The binder covers a largely helical surface rich in lysine and arginine, bordered by loops and a patch of aromatic side chains. This surface belongs to an RNA polymerase sigma-70 region 2 domain-containing protein from Sphingobacteriaceae, and the binder is an antibody Fv.

Target sequence: MEKLVITQLDDTELQTQFSGFYRDNFLKVKLTLVFMGVDEETAKDISQEAFAKLWSAWTQFETDAARMGFMKVVSKNLWIDRCRKSKYEGMYLSEAAYANSLSSDMLYYKELLEATEKALEPFKDDYRKIYFEIKLNGCSYKEVSERFQINIKTLERHMTKMSKTVRGYLEKYYAHLSLLVVLLNF

Starting design: VH: EVQLVESGGGLVQPGGSLRLSCAASGFTISDYEIHWVRQAPGQGLEWVAYIWLEAGLKSYADSVKGRFTISADTSKNTAYLQMNSLRAEDTAVYYCARADTGISPSGLSEYFGYWGQGTLVTVSS VL: DIQMTQSPSSLSASVGDRVTITCRASQSISDYVAWYQQKPGKAPKLLIYSTSTLQSGVPSRFSGSRSGTDFTLTISSLQPEDFATYYCQQEDSRNDAFTFGQGTKVEIK

All structures and binding outcomes here come from computation rather than measurement. Binder residues carry H: (heavy chain) or L: (light chain), target residues have no prefix, and numbering is sequential along each chain. Each trial mutates the incumbent, the best design so far, and is compared with it.

## Trial 1: H:T101L

H:T101, in CDR-H3, hydrogen-bonds to K161 and packs against it. With leucine here, the design underperforms in silico. The packing survives, but leucine has no hydroxyl to accept a hydrogen bond from the lysine, which probably explains the loss.

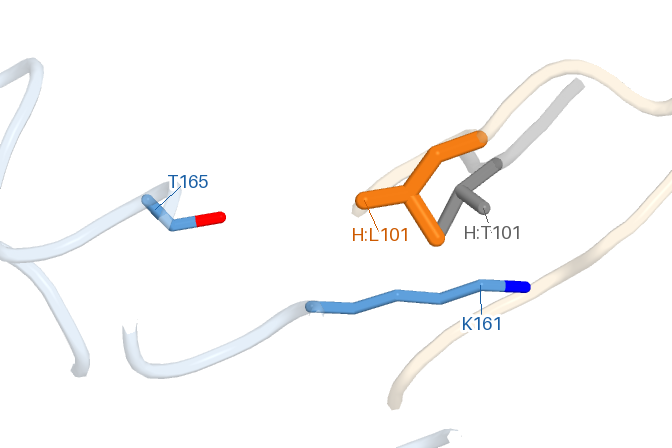
H:T101L beside K161 and T165, with the old side chain gray, the new one orange and target residues blue. Here and below, any dashes link polar atoms that lie close in one sampled model; some don't hold up in repeat predictions, and the text doesn't count them.

## Trial 2: H:E110D

H:E110, also in CDR-H3, forms salt bridges with R157 and K161. Shortening it to aspartate leaves predicted binding about the same. The bridges persist, suggesting that these long, flexible partners can accommodate a shorter side chain. The incumbent stays.

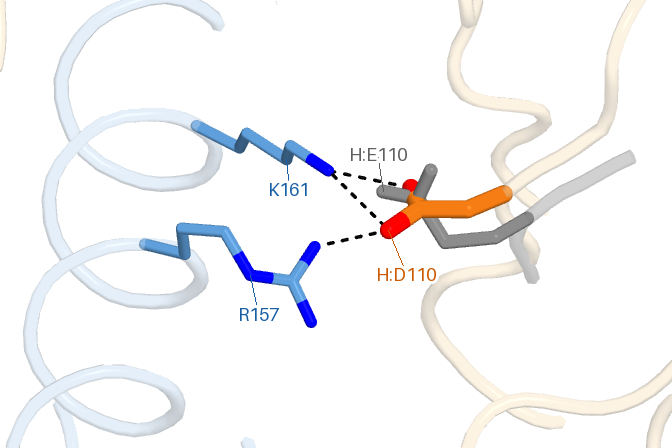
H:E110D with R157 and K161.

## Trial 3: H:Y50F, L:S93N, L:D96Y

H:Y50 in CDR-H2 rests against R157. In CDR-L3, L:S93 makes a backbone hydrogen bond with N151, while L:D96 packs on N151, K153 and T154, hydrogen-bonds to T154 and forms a salt bridge with R157.

The combination brings a large predicted loss, and the model cannot place the binder with confidence. Replacing a well-connected aspartate with a bulky, neutral ring is a plausible cause, but the mutations cannot be judged separately.

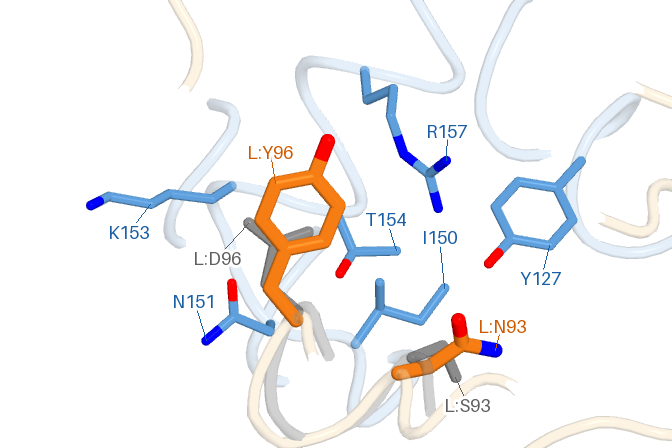
L:D96Y and L:S93N near N151, K153, T154 and R157.

## Trial 4: L:Y32R

L:Y32, in CDR-L1, only grazes K124. By the model, the arginine variant is far less likely to bind, and it has no reliable pose. So faint a contact explains little, though a new positive charge near K124 may be repelled.

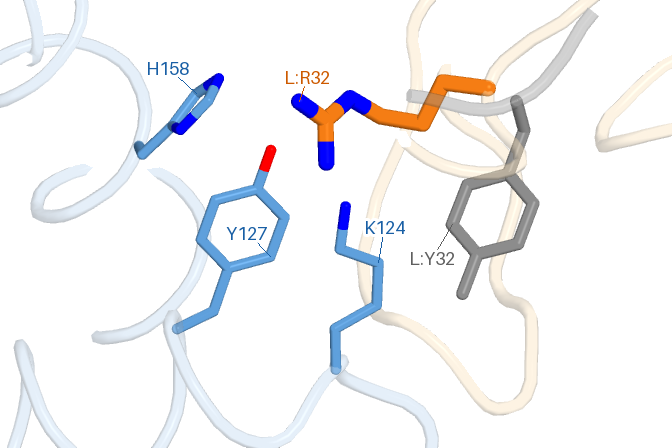
L:Y32R overlaid on the incumbent's pose, with K124, Y127 and H158.

## Trial 5: L:N95D

L:N95, in CDR-L3, brushes N151. Aspartate, similar in shape but negatively charged, underperforms by a wide margin in silico. No dependable complex emerges, and the original contact does not explain why.

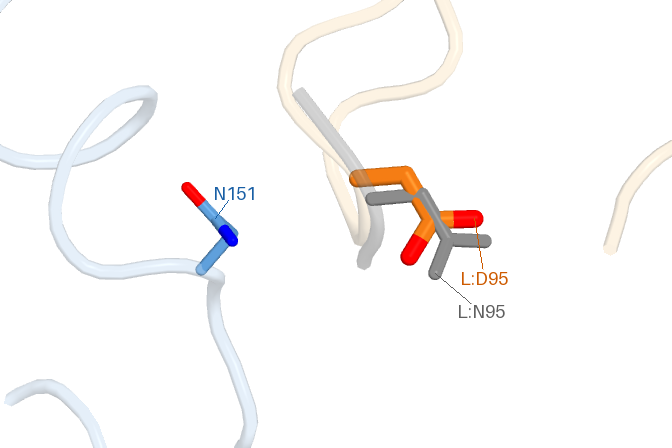
L:N95D beside N151.

## Trial 6: H:E33Q, H:T101R, L:S30A

H:E33 in CDR-H1 forms salt bridges with R157 and K161, H:T101 hydrogen-bonds to K161, and L:S30 in CDR-L1 has no stable contact. The result is a large predicted loss, with the binder's position uncertain. Removing an acid and adding an arginine beside K161 could turn attraction into repulsion, although neither change is tested alone.

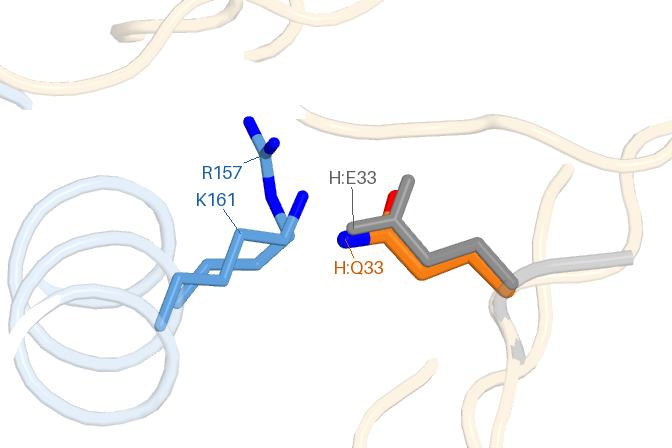
H:E33Q overlaid on the incumbent's pose, with R157 and K161.

## Trial 7: L:D96I

This time L:D96, the partner of T154 and R157, changes by itself. The isoleucine variant is much less likely to bind, by the model, and lacks a trustworthy pose. A hydrocarbon side chain offers neither a hydrogen bond nor a salt bridge, so this polar site probably depends on what aspartate supplies.

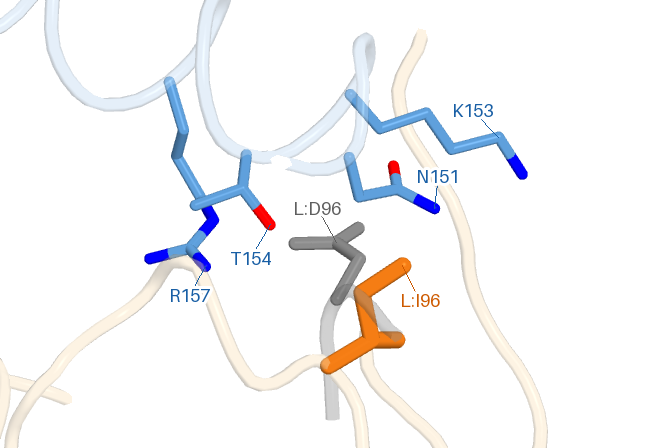
L:D96I overlaid on the incumbent's pose, with N151, K153, T154 and R157.

## Trial 8: H:S104M, L:D31F, L:D96E

H:S104 in CDR-H3 lightly touches P122, L:D31 in CDR-L1 grazes K124, and L:D96 sits against N151, K153, T154 and R157. Together the mutations underperform badly in silico, leaving the binding mode unresolved. Glutamate keeps the charge at L:96, so its extra length may fit poorly, but either bulky substitution could equally be responsible.

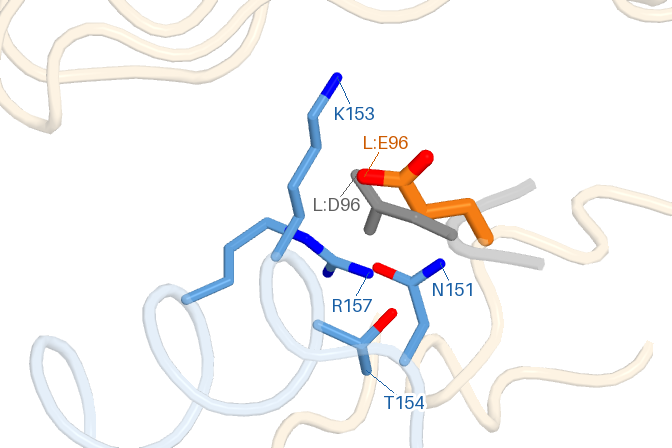
L:D96E overlaid on the incumbent's pose, with N151, K153, T154 and R157.

## Trial 9: H:P105K

H:P105, in CDR-H3, makes only glancing contact with P122. Lysine yields a predicted gain, and this design becomes the incumbent.

The new residue forms a backbone-to-backbone hydrogen bond with P122. Proline lacks an amide hydrogen and restricts a loop's shape, so the benefit may come from freeing the backbone more than from adding a charge.

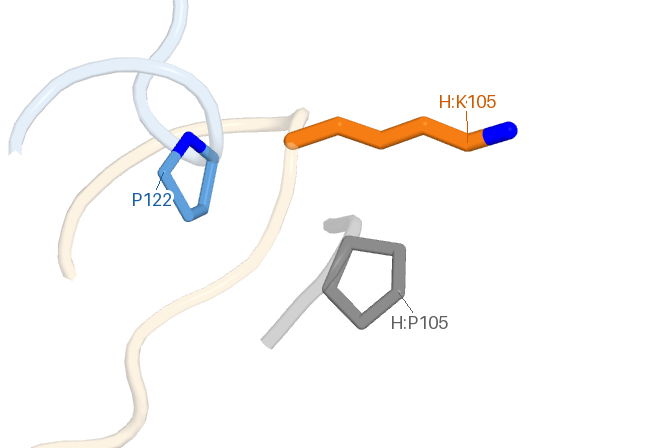
H:P105K beside P122.

## Trial 10: H:E54R, H:L57F, L:D31A

In CDR-H2, H:E54 forms a salt bridge with K164, and H:L57 lies against K153, E156 and R157. In the current incumbent, L:D31 packs on K124 and forms a salt bridge with it.

By the model, the variant is far less likely to bind, and no convincing pose is found. Taking acids away from target lysines, and reversing the charge at H:54, probably hurts, though the larger ring at H:57 may contribute.

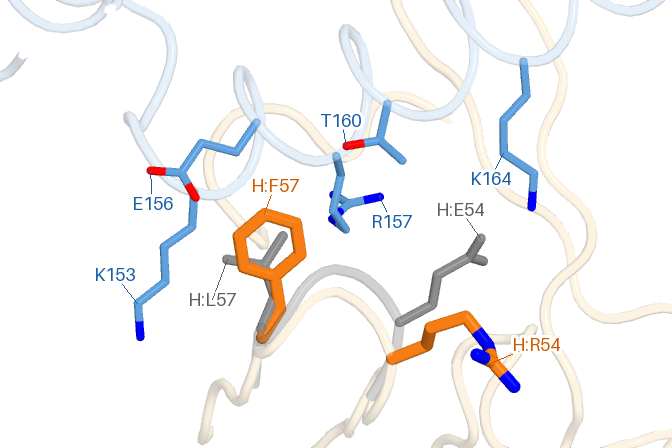
H:L57F and H:E54R overlaid on the incumbent's pose, with K153, E156, R157, T160 and K164.

## Trial 11: L:S30D

L:S30 makes no lasting contact with the target. Aspartate here produces a large predicted loss, and the model does not settle on a complex. The contacts offer no explanation, and an extra acid evidently does not guarantee a gain against a basic surface.

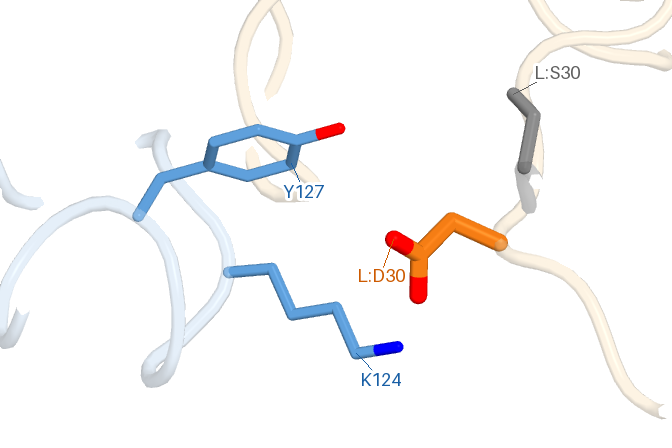
L:S30D overlaid on the incumbent's pose, with K124 and Y127.

## Trial 12: H:L57Y, H:K105V, H:E110Q

H:L57 packs on K153, E156 and R157, H:K105 bonds to the P122 backbone, and H:E110 pairs with R157 and K161. This set strongly underperforms in silico, with no credible pose. An aromatic ring at H:57 again accompanies a loss and may crowd the helix, but the other mutations prevent a firm assignment.

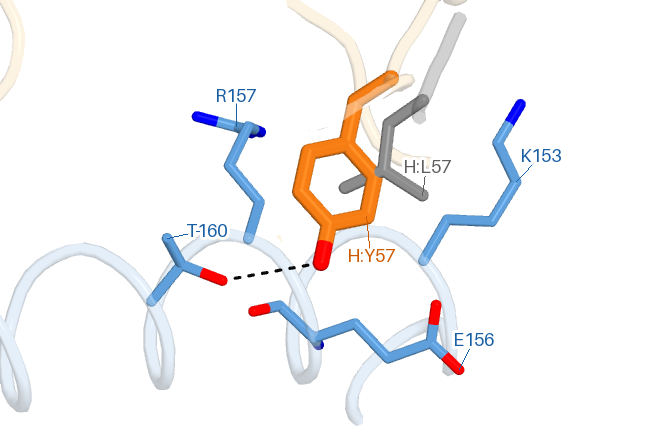
H:L57Y with K153, E156, R157 and T160.

## Trial 13: L:F98M

L:F98, in CDR-L3, has marginal contact with R157. With methionine, the design is much less likely to bind, by the model, and its placement is uncertain. That contact hardly accounts for the drop; the ring may instead support the binder's own loops.

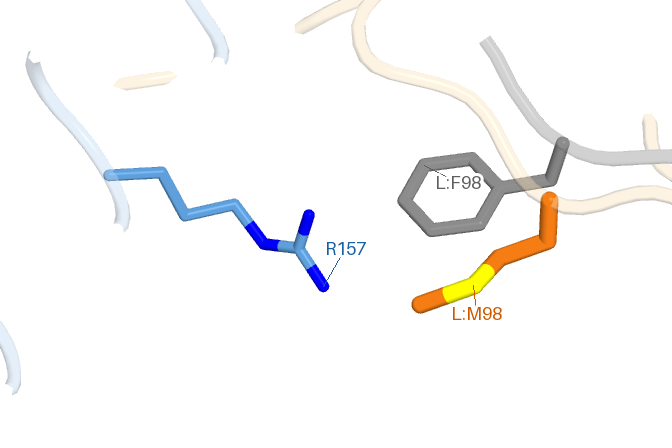
L:F98M near R157.

## Trial 14: H:L108I

In the incumbent, H:L108 of CDR-H3 packs against F123 and H158. Isoleucine gives no clear predicted gain or loss, so leucine stays.

Isoleucine keeps those contacts and reaches Y127. Elsewhere, H:A55 meets T160, and H:K105 packs on P122 and hydrogen-bonds to the E121 backbone. The aromatic patch seems to accept either isomer, and additional contacts need not improve the prediction.

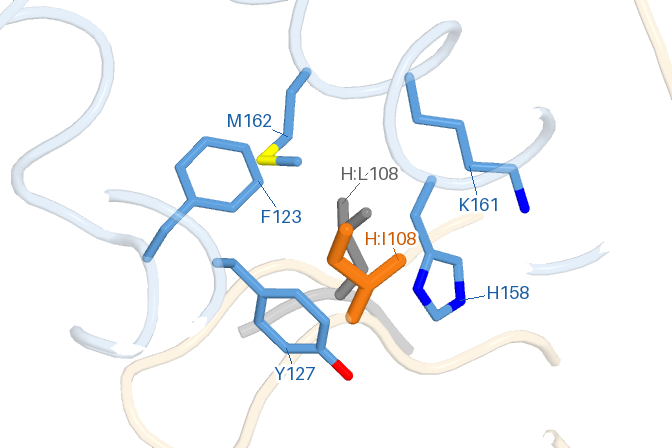
H:L108I among F123, Y127, H158, K161 and M162.

## Trial 15: L:I29F

L:I29, in CDR-L1, has no consistent contact with the target. The phenylalanine variant outperforms the incumbent in silico and takes its place.

The ring packs against D126, Y127, I130, I150 and H158. It likely helps by burying a largely hydrophobic patch that isoleucine does not engage.

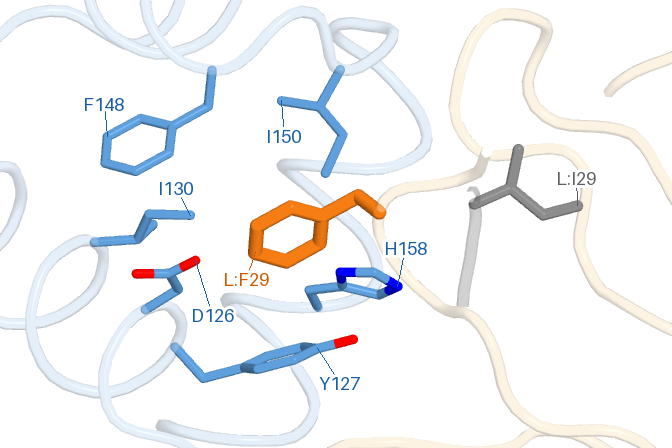
L:I29F among D126, Y127, I130, F148, I150 and H158.

## Trial 16: H:W52Y, H:E110T, L:Y32L

H:W52 in CDR-H2 lies against R157, T160 and K161, H:E110 forms salt bridges with R157 and K161, and L:Y32 skims K124. The variant is more likely to bind, by the model, and all three mutations are carried forward.

H:Y52 preserves the tryptophan's packing, H:T110 replaces the salt bridges with hydrogen bonds, and L:L32 makes no stable contact. Elsewhere, H:E54 gains packing on T160, H:I103 gains packing on P122, and H:S104 bonds backbone to backbone with K124, while H:Y50 loses a hydrogen bond to R157. Smaller side chains may let the loops settle closer, but no single mutation can take the credit. A charge at H:110 is evidently dispensable in this setting.

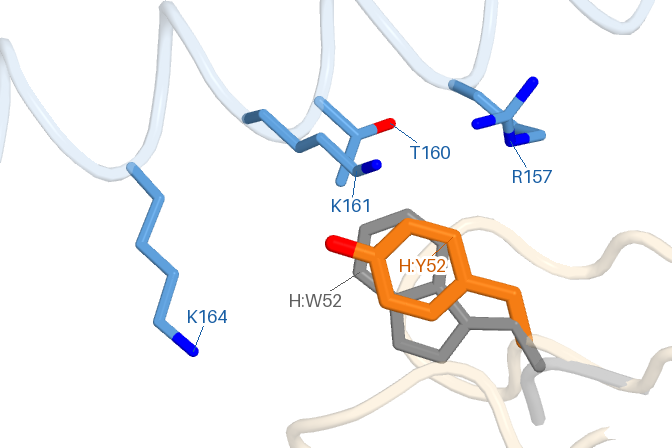
H:W52Y with R157, T160, K161 and K164.

## Trial 17: L:S30D

The mutation from trial 11 returns in a design where L:S30 just reaches Y127. Predicted binding is essentially unchanged, and the incumbent stands.

L:D30 packs on Y127 and hydrogen-bonds to it. H:K105 gains packing and a salt bridge with E121, and L:F29 gains a backbone hydrogen bond to K124. However, L:F29 loses its packing on I130, and L:S93 loses a backbone hydrogen bond to T154. These changes may cancel. The contrast with trial 11 shows that a mutation's predicted effect depends on the surrounding design.

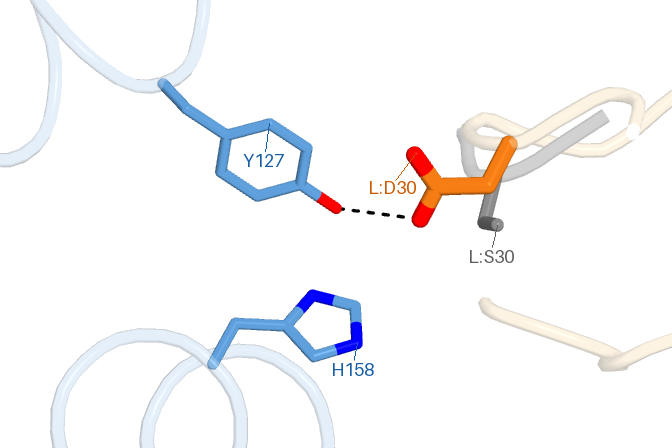
L:S30D with Y127 and H158.

## The resulting design

The best design overall comes from trial 16 and carries H:W52Y, H:P105K, H:E110T, L:I29F and L:Y32L. It far outperforms the starting design in silico, with a confidently modelled interface.

Final design: VH: EVQLVESGGGLVQPGGSLRLSCAASGFTISDYEIHWVRQAPGQGLEWVAYIYLEAGLKSYADSVKGRFTISADTSKNTAYLQMNSLRAEDTAVYYCARADTGISKSGLSTYFGYWGQGTLVTVSS VL: DIQMTQSPSSLSASVGDRVTITCRASQSFSDLVAWYQQKPGKAPKLLIYSTSTLQSGVPSRFSGSRSGTDFTLTISSLQPEDFATYYCQQEDSRNDAFTFGQGTKVEIK

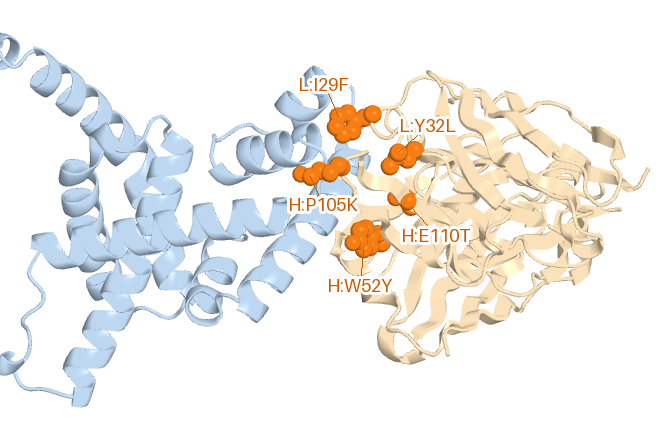
The whole final complex, with the target pale blue, the binder pale orange and side chains that differ from the start as orange spheres.

## What the target wants

The predictions favor acidic and polar partners for the basic helix. H:E33, L:E91 and L:D96 pair with R157, H:E33 also reaches K161, and H:E54 meets K164. At H:101, a hydroxyl facing K161 is preferred to leucine, while H:110 accepts either acid or, in the combination tested, threonine. Aromatic rings at H:50 and H:52, with leucine at H:57, pack along the same helix.

For the hydrophobic patch, the predictions favor phenylalanine at L:29 against Y127, I130, F148 and I150, and leucine or isoleucine at H:108 against F123 and H158. Lysine is preferred to proline at H:105, where the backbone bonds to P122.

The model argues against replacing L:D96, adding positive charge beside the target's lysines, and, less certainly, putting a ring at H:57. Light contact does not make a position safe to change: L:Y32R, L:N95D and L:F98M each bring a large predicted loss.